The target is uracil-DNA glycosylase from Streptococcus pyogenes serotype M3, a repair enzyme that removes uracil from DNA.

Target sequence: MAHSIWHEKIKSFLPEHYYGRINHFLDEAYASGLVYPQRENVFKALQVTPLEETKVLILGQDPYHGPKQAQGLSFSVPEEISAPPSLINILKELADDIGPRDHHDLSTWASQGVLLLNACLTVPAGQANGHAGLIWEPFTDAVIKVLNEKDSPVVFILWGAYARKKKAFITNPKHHIIESPHPSPLSSYRGFFGSKPFSRTNAILEKEGMTGVDWLK

The starting design is a helical minibinder of 73 residues: MLTEDEMKDFLEEALEEAIKGHGIKDPDAILKYILDKVRAEAKRRGDDEERYLRKFAKLMDLDDEEMERLLRQ

Co-folded model of the target and the binder:
Amino acid sequence: MAHSIWHEKIKSFLPEHYYGRINHFLDEAYASGLVYPQRENVFKALQVTPLEETKVLILGQDPYHGPKQAQGLSFSVPEEISAPPSLINILKELADDIGPRDHHDLSTWASQGVLLLNACLTVPAGQANGHAGLIWEPFTDAVIKVLNEKDSPVVFILWGAYARKKKAFITNPKHHIIESPHPSPLSSYRGFFGSKPFSRTNAILEKEGMTGVDWLK
Amino acid sequence: MLTEDEMKDFLEEALEEAIKGHGIKDPDAILKYILDKVRAEAKRRGDDEERYLRKFAKLMDLDDEEMERLLRQ
Repeated sequence: MAHSIWHEKIKSFLPEHYYGRINHFLDEAYASGLVYPQRENVFKALQVTPLEETKVLILGQDPYHGPKQAQGLSFSVPEEISAPPSLINILKELADDIGPRDHHDLSTWASQGVLLLNACLTVPAGQANGHAGLIWEPFTDAVIKVLNEKDSPVVFILWGAYARKKKAFITNPKHHIIESPHPSPLSSYRGFFGSKPFSRTNAILEKEGMTGVDWLK
Repeated sequence: MLTEDEMKDFLEEALEEAIKGHGIKDPDAILKYILDKVRAEAKRRGDDEERYLRKFAKLMDLDDEEMERLLRQ
């Protein structure tokens, strides 16, 4: 579990002993079979993007379930791994919106205050959504609630019907919501393309007196 | 009933047919084309149409309100 300001704040939104339940779940899951990402990367998004530095959320659903893909950051894969279809479309929209980026690894977004979080933080190999509904959603909903309490503005980028349901937790008027259909090829034609989330985020951040994200880095 | 992987393949083919094959550009028309194919596939297999539509709609990122609207057509 991450030992950060995140940990303290998230705990306040969880039932008692919930971190113990998460640790027990992880012990069971990683002992019984192949699970992604590697266990040390389960909380990577929260480790690489501290609460006080977080200015953007990009919410995914669960990790990639193929070998070597998931690295603990939503939509991101290691540079040597072929970009999955949703990531291809994210990079296409970025190219039309701001400029081309050849990198598959999104770690440089995370280091600039973009929280790349999945709603479910683990997946059994080859079993998309195999851990959905079991343990993670109360935890990752708590992350969103912690962001909602921040005094500084946060831009919530919500792609697709699942992520857009989380608007219910985003009640603080300081925050901004950018939403569109999901970048999946099966939905992107319905308005993900042309949504310009990257430049719109930077316009919001700069209007708030905050440093924008260098999305091309 | 088709597996999730088979449903994704079905949708990718239907989408390519709509866009590349028929030149359909309007997103609502593309969606209608795909849903008509989904209904036809459920009928051909003797499977429950509503169950197919719900599973396919989820893969296409339709929300619950959009899905319920389509089921009433």

The site on the target is mostly loops. These present the greasy side chains of Leu186 and Tyr189, the polar His182 and Ser187, and the positively charged Arg190, along with Ala128, Asn129 and Gly160. Ala161 and Lys165 add a helical patch. All structures and binding effects here are computed rather than measured, so they may be mistaken.

## L15F in helix 1

True or false: the L15F candidate binds less tightly than the starting design? True, according to the prediction, so the mutation is dropped.

The binder's Leu15 rests against the target's Tyr189. Phenylalanine keeps that contact and also reaches Leu186, so the contacts alone do not explain the loss. Perhaps the rigid ring fits the space less comfortably than leucine.

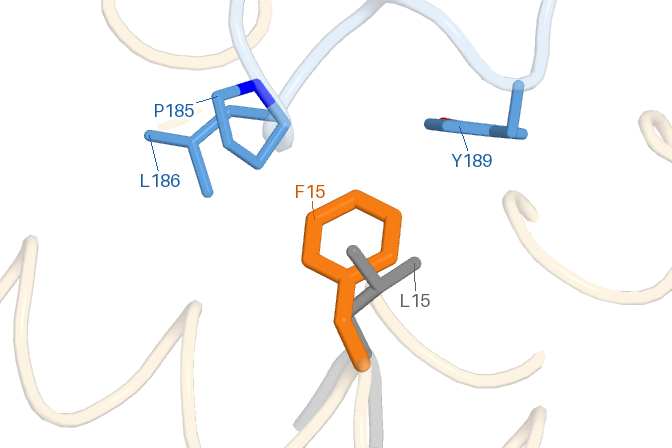
L15F, with the old side chain in gray, the new one in orange, and the target's Pro185, Leu186 and Tyr189 in blue. Dashes in these pictures mark polar contacts in a single prediction; a bond that most other predictions lack is treated as absent in the text.

## L62S in a loop

Is L62S an upgrade over the starting design? No, it is predicted to be a large downgrade, and Leu62 stays.

The binder's Leu62 only grazes the target's Ala161 and Arg190, yet with serine there the binder has no reliable placement. The leucine may brace its loop, which also carries the closely engaged Asp61, in a way that a small polar residue cannot.

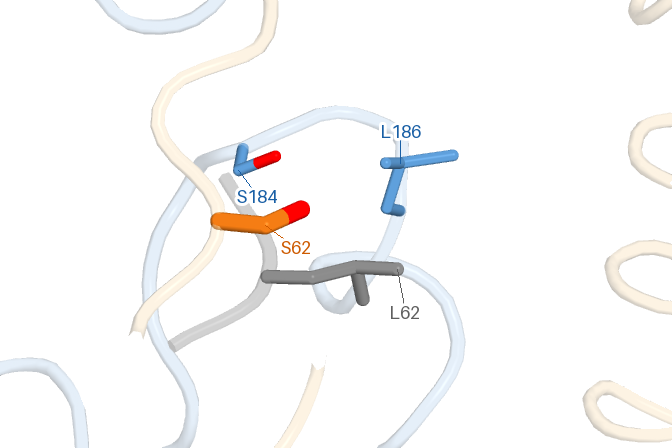
L62S near the target's Ser184 and Leu186, with the old binder laid onto the new pose.

## L31E in helix 2

Is the L31E candidate a weaker or stronger partner for the target? Weaker, the prediction suggests, so it is set aside.

The binder's Leu31 brushes the target's Tyr189, whereas glutamate brushes Arg190 without forming a salt bridge. Meanwhile, the binder's Leu15 and Ile30 lose their hold on Tyr189, and its Ile19 moves against the ring. The new charge seems to disturb a hydrophobic cluster.

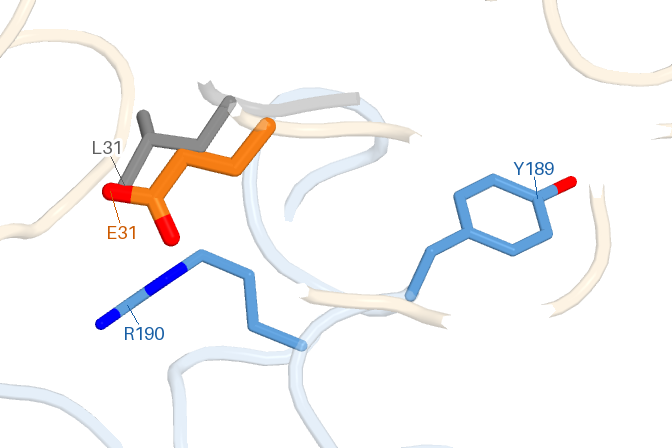
L31E beside the target's Tyr189 and Arg190.

## D61M in a loop

Does D61M make the association less stable? Yes, the modelled association becomes less stable, and Asp61 is retained.

The binder's Asp61 nestles against the target's Gly160, His182 and Ser187. It hydrogen-bonds to the backbone of Ala161 and His182 and has a backbone hydrogen bond with Arg190. Methionine lies against His182 and Ser184 but makes none of these bonds. New packing elsewhere, including the binder's Glu12 and Met60 against the target's Leu186, apparently cannot compensate.

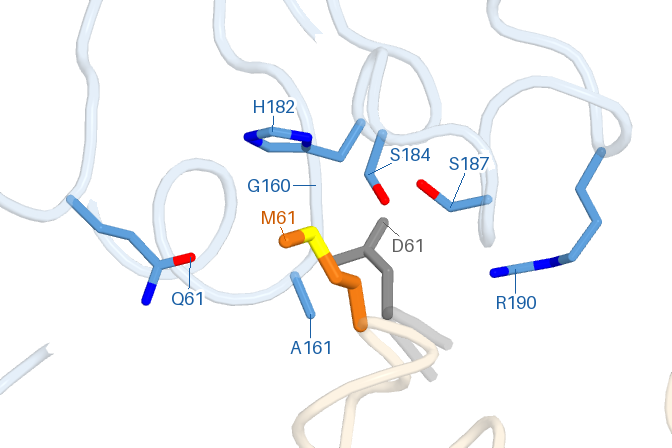
D61M among the target's Gln61, Gly160, Ala161, His182, Ser184, Ser187 and Arg190.

## L15Q+M60H+D61Q

What should we expect from L15Q+M60H+D61Q? Predicted binding is greatly impaired relative to the starting design, and none of these mutations is kept.

The original residues supply packing against the target's Tyr189 and hydrogen bonds to Ala161, His182 and Arg190. The candidate settles into no dependable position. Losing Asp61 plausibly contributes, given D61M, but the individual effects cannot be separated.

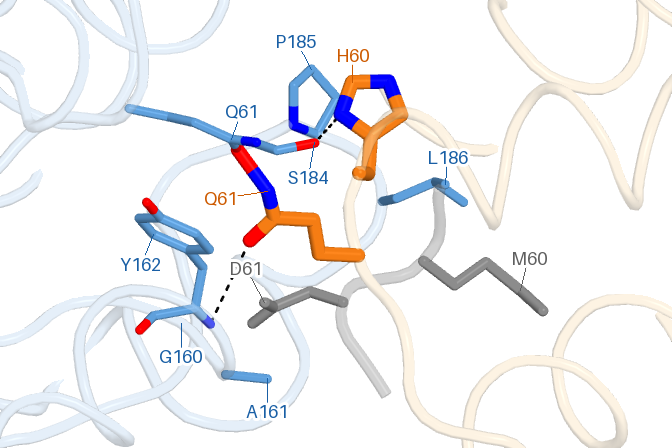
The binder's D61Q and M60H with the target's Gln61, Gly160, Ala161, Tyr162, Ser184, Pro185 and Leu186.

## L11I in helix 1

True or false: L11I loosens binding relative to the starting design? False; predicted binding is roughly equal, so Leu11 remains.

Both isomers pack against the target's Leu186. Elsewhere, the binder's Leu31, Lys58 and Met60 gain contacts with the target's Arg190, Asn129 and Leu186, respectively. Arg190 loses its backbone hydrogen bond with the binder's Asp61 and its salt bridge with the binder's Glu66. These gains and losses may cancel.

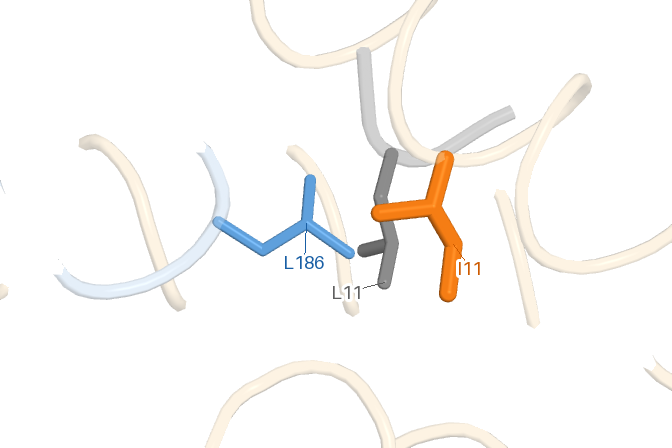
L11I next to the target's Leu186.

## L11R+L31E+L59A

Is L11R+L31E+L59A an upgrade for binding? No, the computed result is a steep downgrade, and the candidate is discarded.

In the starting design, the binder's Leu11 leans on the target's Leu186, while its Leu59 and Leu31 lightly touch Leu186 and Tyr189, respectively. After mutation, no convincing complex emerges. Trading leucines for charged or small residues probably erodes the hydrophobic face, though only L31E has been examined alone.

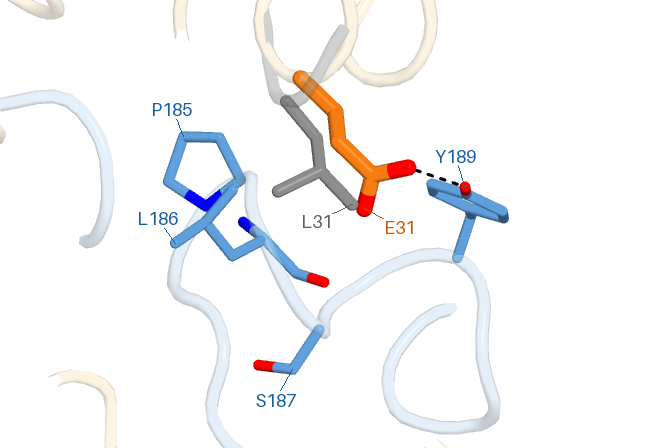
L31E with the target's Pro185, Leu186, Ser187 and Tyr189, the old binder superimposed on the new pose.

## L2M near the amino terminus

Does L2M make a weaker or stronger partner? Apparently neither, by prediction, and it is not adopted.

Neither leucine nor methionine at this binder position stays in touch with the target. The salt bridge from the binder's Glu66 to the target's Arg190 disappears without evident cost, which suggests it contributes little.

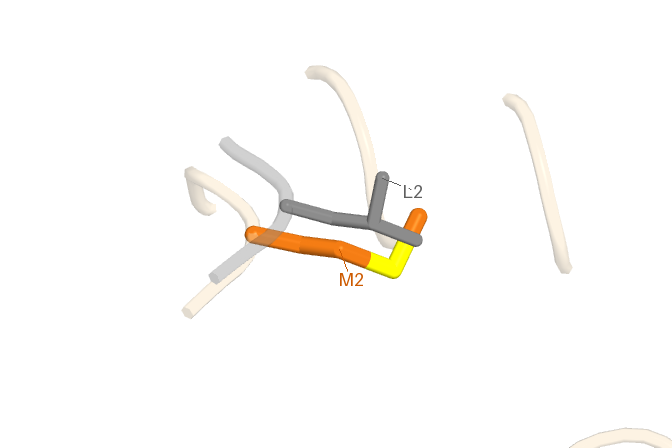
L2M, with no target residue close enough to be drawn.

## E6Q in helix 1

Does E6Q destabilize the association? No, computed stability is about the same, and the starting design is still the best design so far.

The mutation removes a negative charge from a binder position that has no lasting target contact before or after. The binder's Glu66 again loses its bridge to the target's Arg190, and again this seems not to matter.

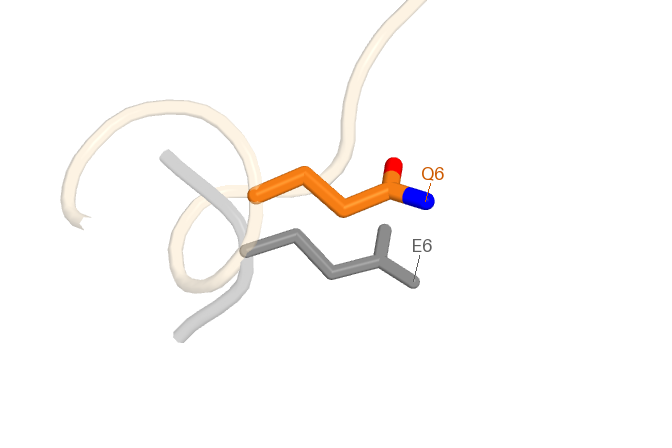
E6Q, with no target residue near enough to show.

## E6Q+H22N+L59K

How is E6Q+H22N+L59K expected to fare? Binding is predicted to be severely impaired, so the starting design stands.

The binder's Glu6 and His22 make no steady contact, and its Leu59 just skims the target's Leu186, yet the candidate cannot be placed with confidence. Since E6Q alone is neutral, suspicion falls on the others. Lysine may put charge into a greasy region, or H22N may unsettle the fold.

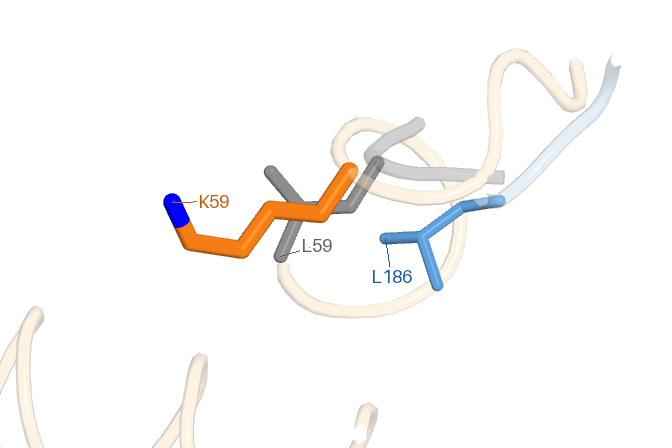
L59K beside the target's Leu186.

## M60L in helix 3

True or false: the M60L candidate binds less tightly than the starting design? False; it is predicted to bind slightly more tightly and becomes the best design so far.

The binder's residue 60 keeps its backbone hydrogen bond with the target's Arg190, so the contacts offer no explanation. Leucine is less flexible than methionine and might steady the helix just ahead of the binder's Asp61.

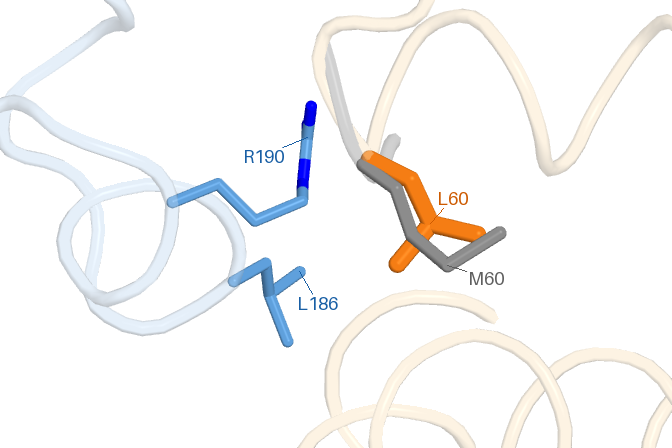
M60L with the target's Leu186 and Arg190.

## E13K in helix 1

Is adding E13K an upgrade over the M60L design? Yes, it is a slight predicted upgrade, and both mutations are carried forward.

Neither glutamate nor lysine here holds a contact with the target. Reversing the charge may improve electrostatics within the binder or at long range, but that is conjecture.

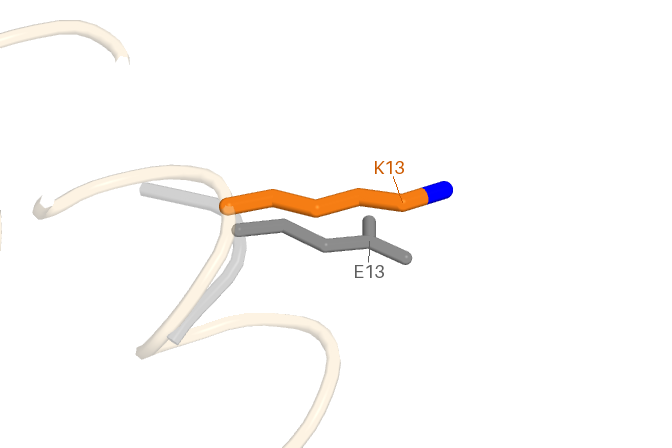
E13K, with no target residue within drawing distance.

## K8L+L15W+P27T

Is the K8L+L15W+P27T candidate a weaker or stronger partner than the best design so far? Far weaker, the prediction indicates, so the design keeps only M60L+E13K.

In that design, the binder's Leu15 sits against the target's Leu186 and Tyr189, its Pro27 meets Tyr189 and Arg190, and its Lys8 has no steady partner. The candidate has no trustworthy bound arrangement. Tryptophan may be too bulky, echoing L15F, although either accompanying mutation could share the blame.

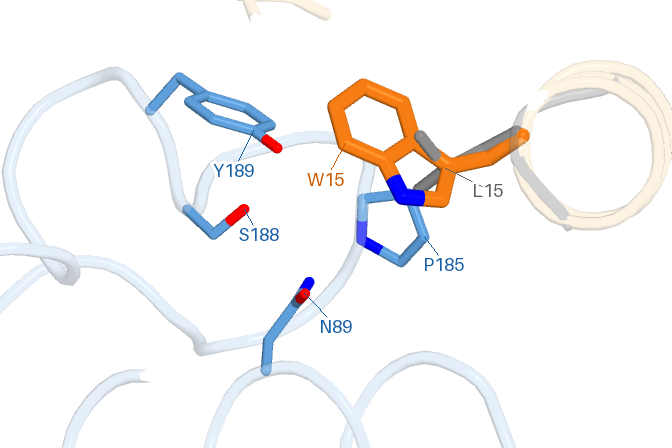
L15W with the target's Asn89, Pro185, Ser188 and Tyr189, the old binder overlaid on the new pose.

## E4R+K8I+Y52S

Does E4R+K8I+Y52S make the association less stable than in the best design so far? No, the modelled association becomes more stable, and all three mutations are kept.

The binder's Glu4 only brushes the target's Ala128 and Asn129, whereas the longer arginine packs against Ala128. Binder positions 8 and 52, in helices 1 and 3, lack steady target contacts before and after. The new packing may help, but so may changes within the binder, and no single mutation can take the credit.

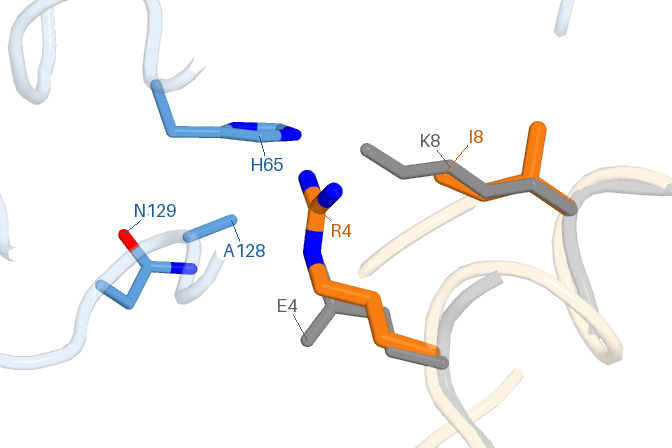
E4R and K8I with the target's His65, Ala128 and Asn129.

## What this target wants

The best design overall carries E4R+K8I+E13K+Y52S+M60L. It has a confidently modelled interface and is predicted to bind far better than the starting design.

Final sequence: MLTRDEMIDFLEKALEEAIKGHGIKDPDAILKYILDKVRAEAKRRGDDEERSLRKFAKLLDLDDEEMERLLRQ

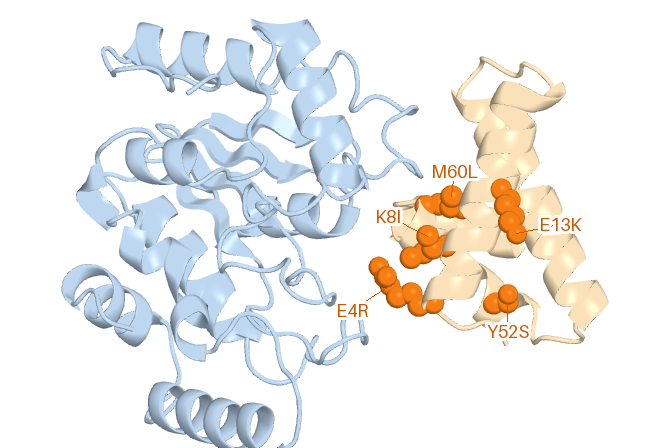
The whole final complex, with the target in pale blue, the binder in pale orange, and side chains that differ from the start as orange spheres.

The predictions favor a medium-sized, aliphatic surface against the target's Leu186 and Tyr189, supplied by the binder's Leu11, Leu15, Pro27 and Ile30, with isoleucine tolerated at position 11. They also favor a polar anchor: aspartate at binder position 61, hydrogen-bonded to the target's backbone at Ala161 and His182, and flanked by leucines at 60 and 62. At the edges, the binder's Asp64 pairs with the target's Lys165 and its Arg4 meets Ala128, though neither is tested alone. The salt bridge from the binder's Glu66 appears dispensable.

On the binder, the predictions argue against an aromatic ring at position 15, a negative charge at 31, serine at 62 and replacing Asp61. Less certainly, because the evidence comes from combined mutations, they favor keeping positions 11 and 59 hydrophobic and about the size of leucine.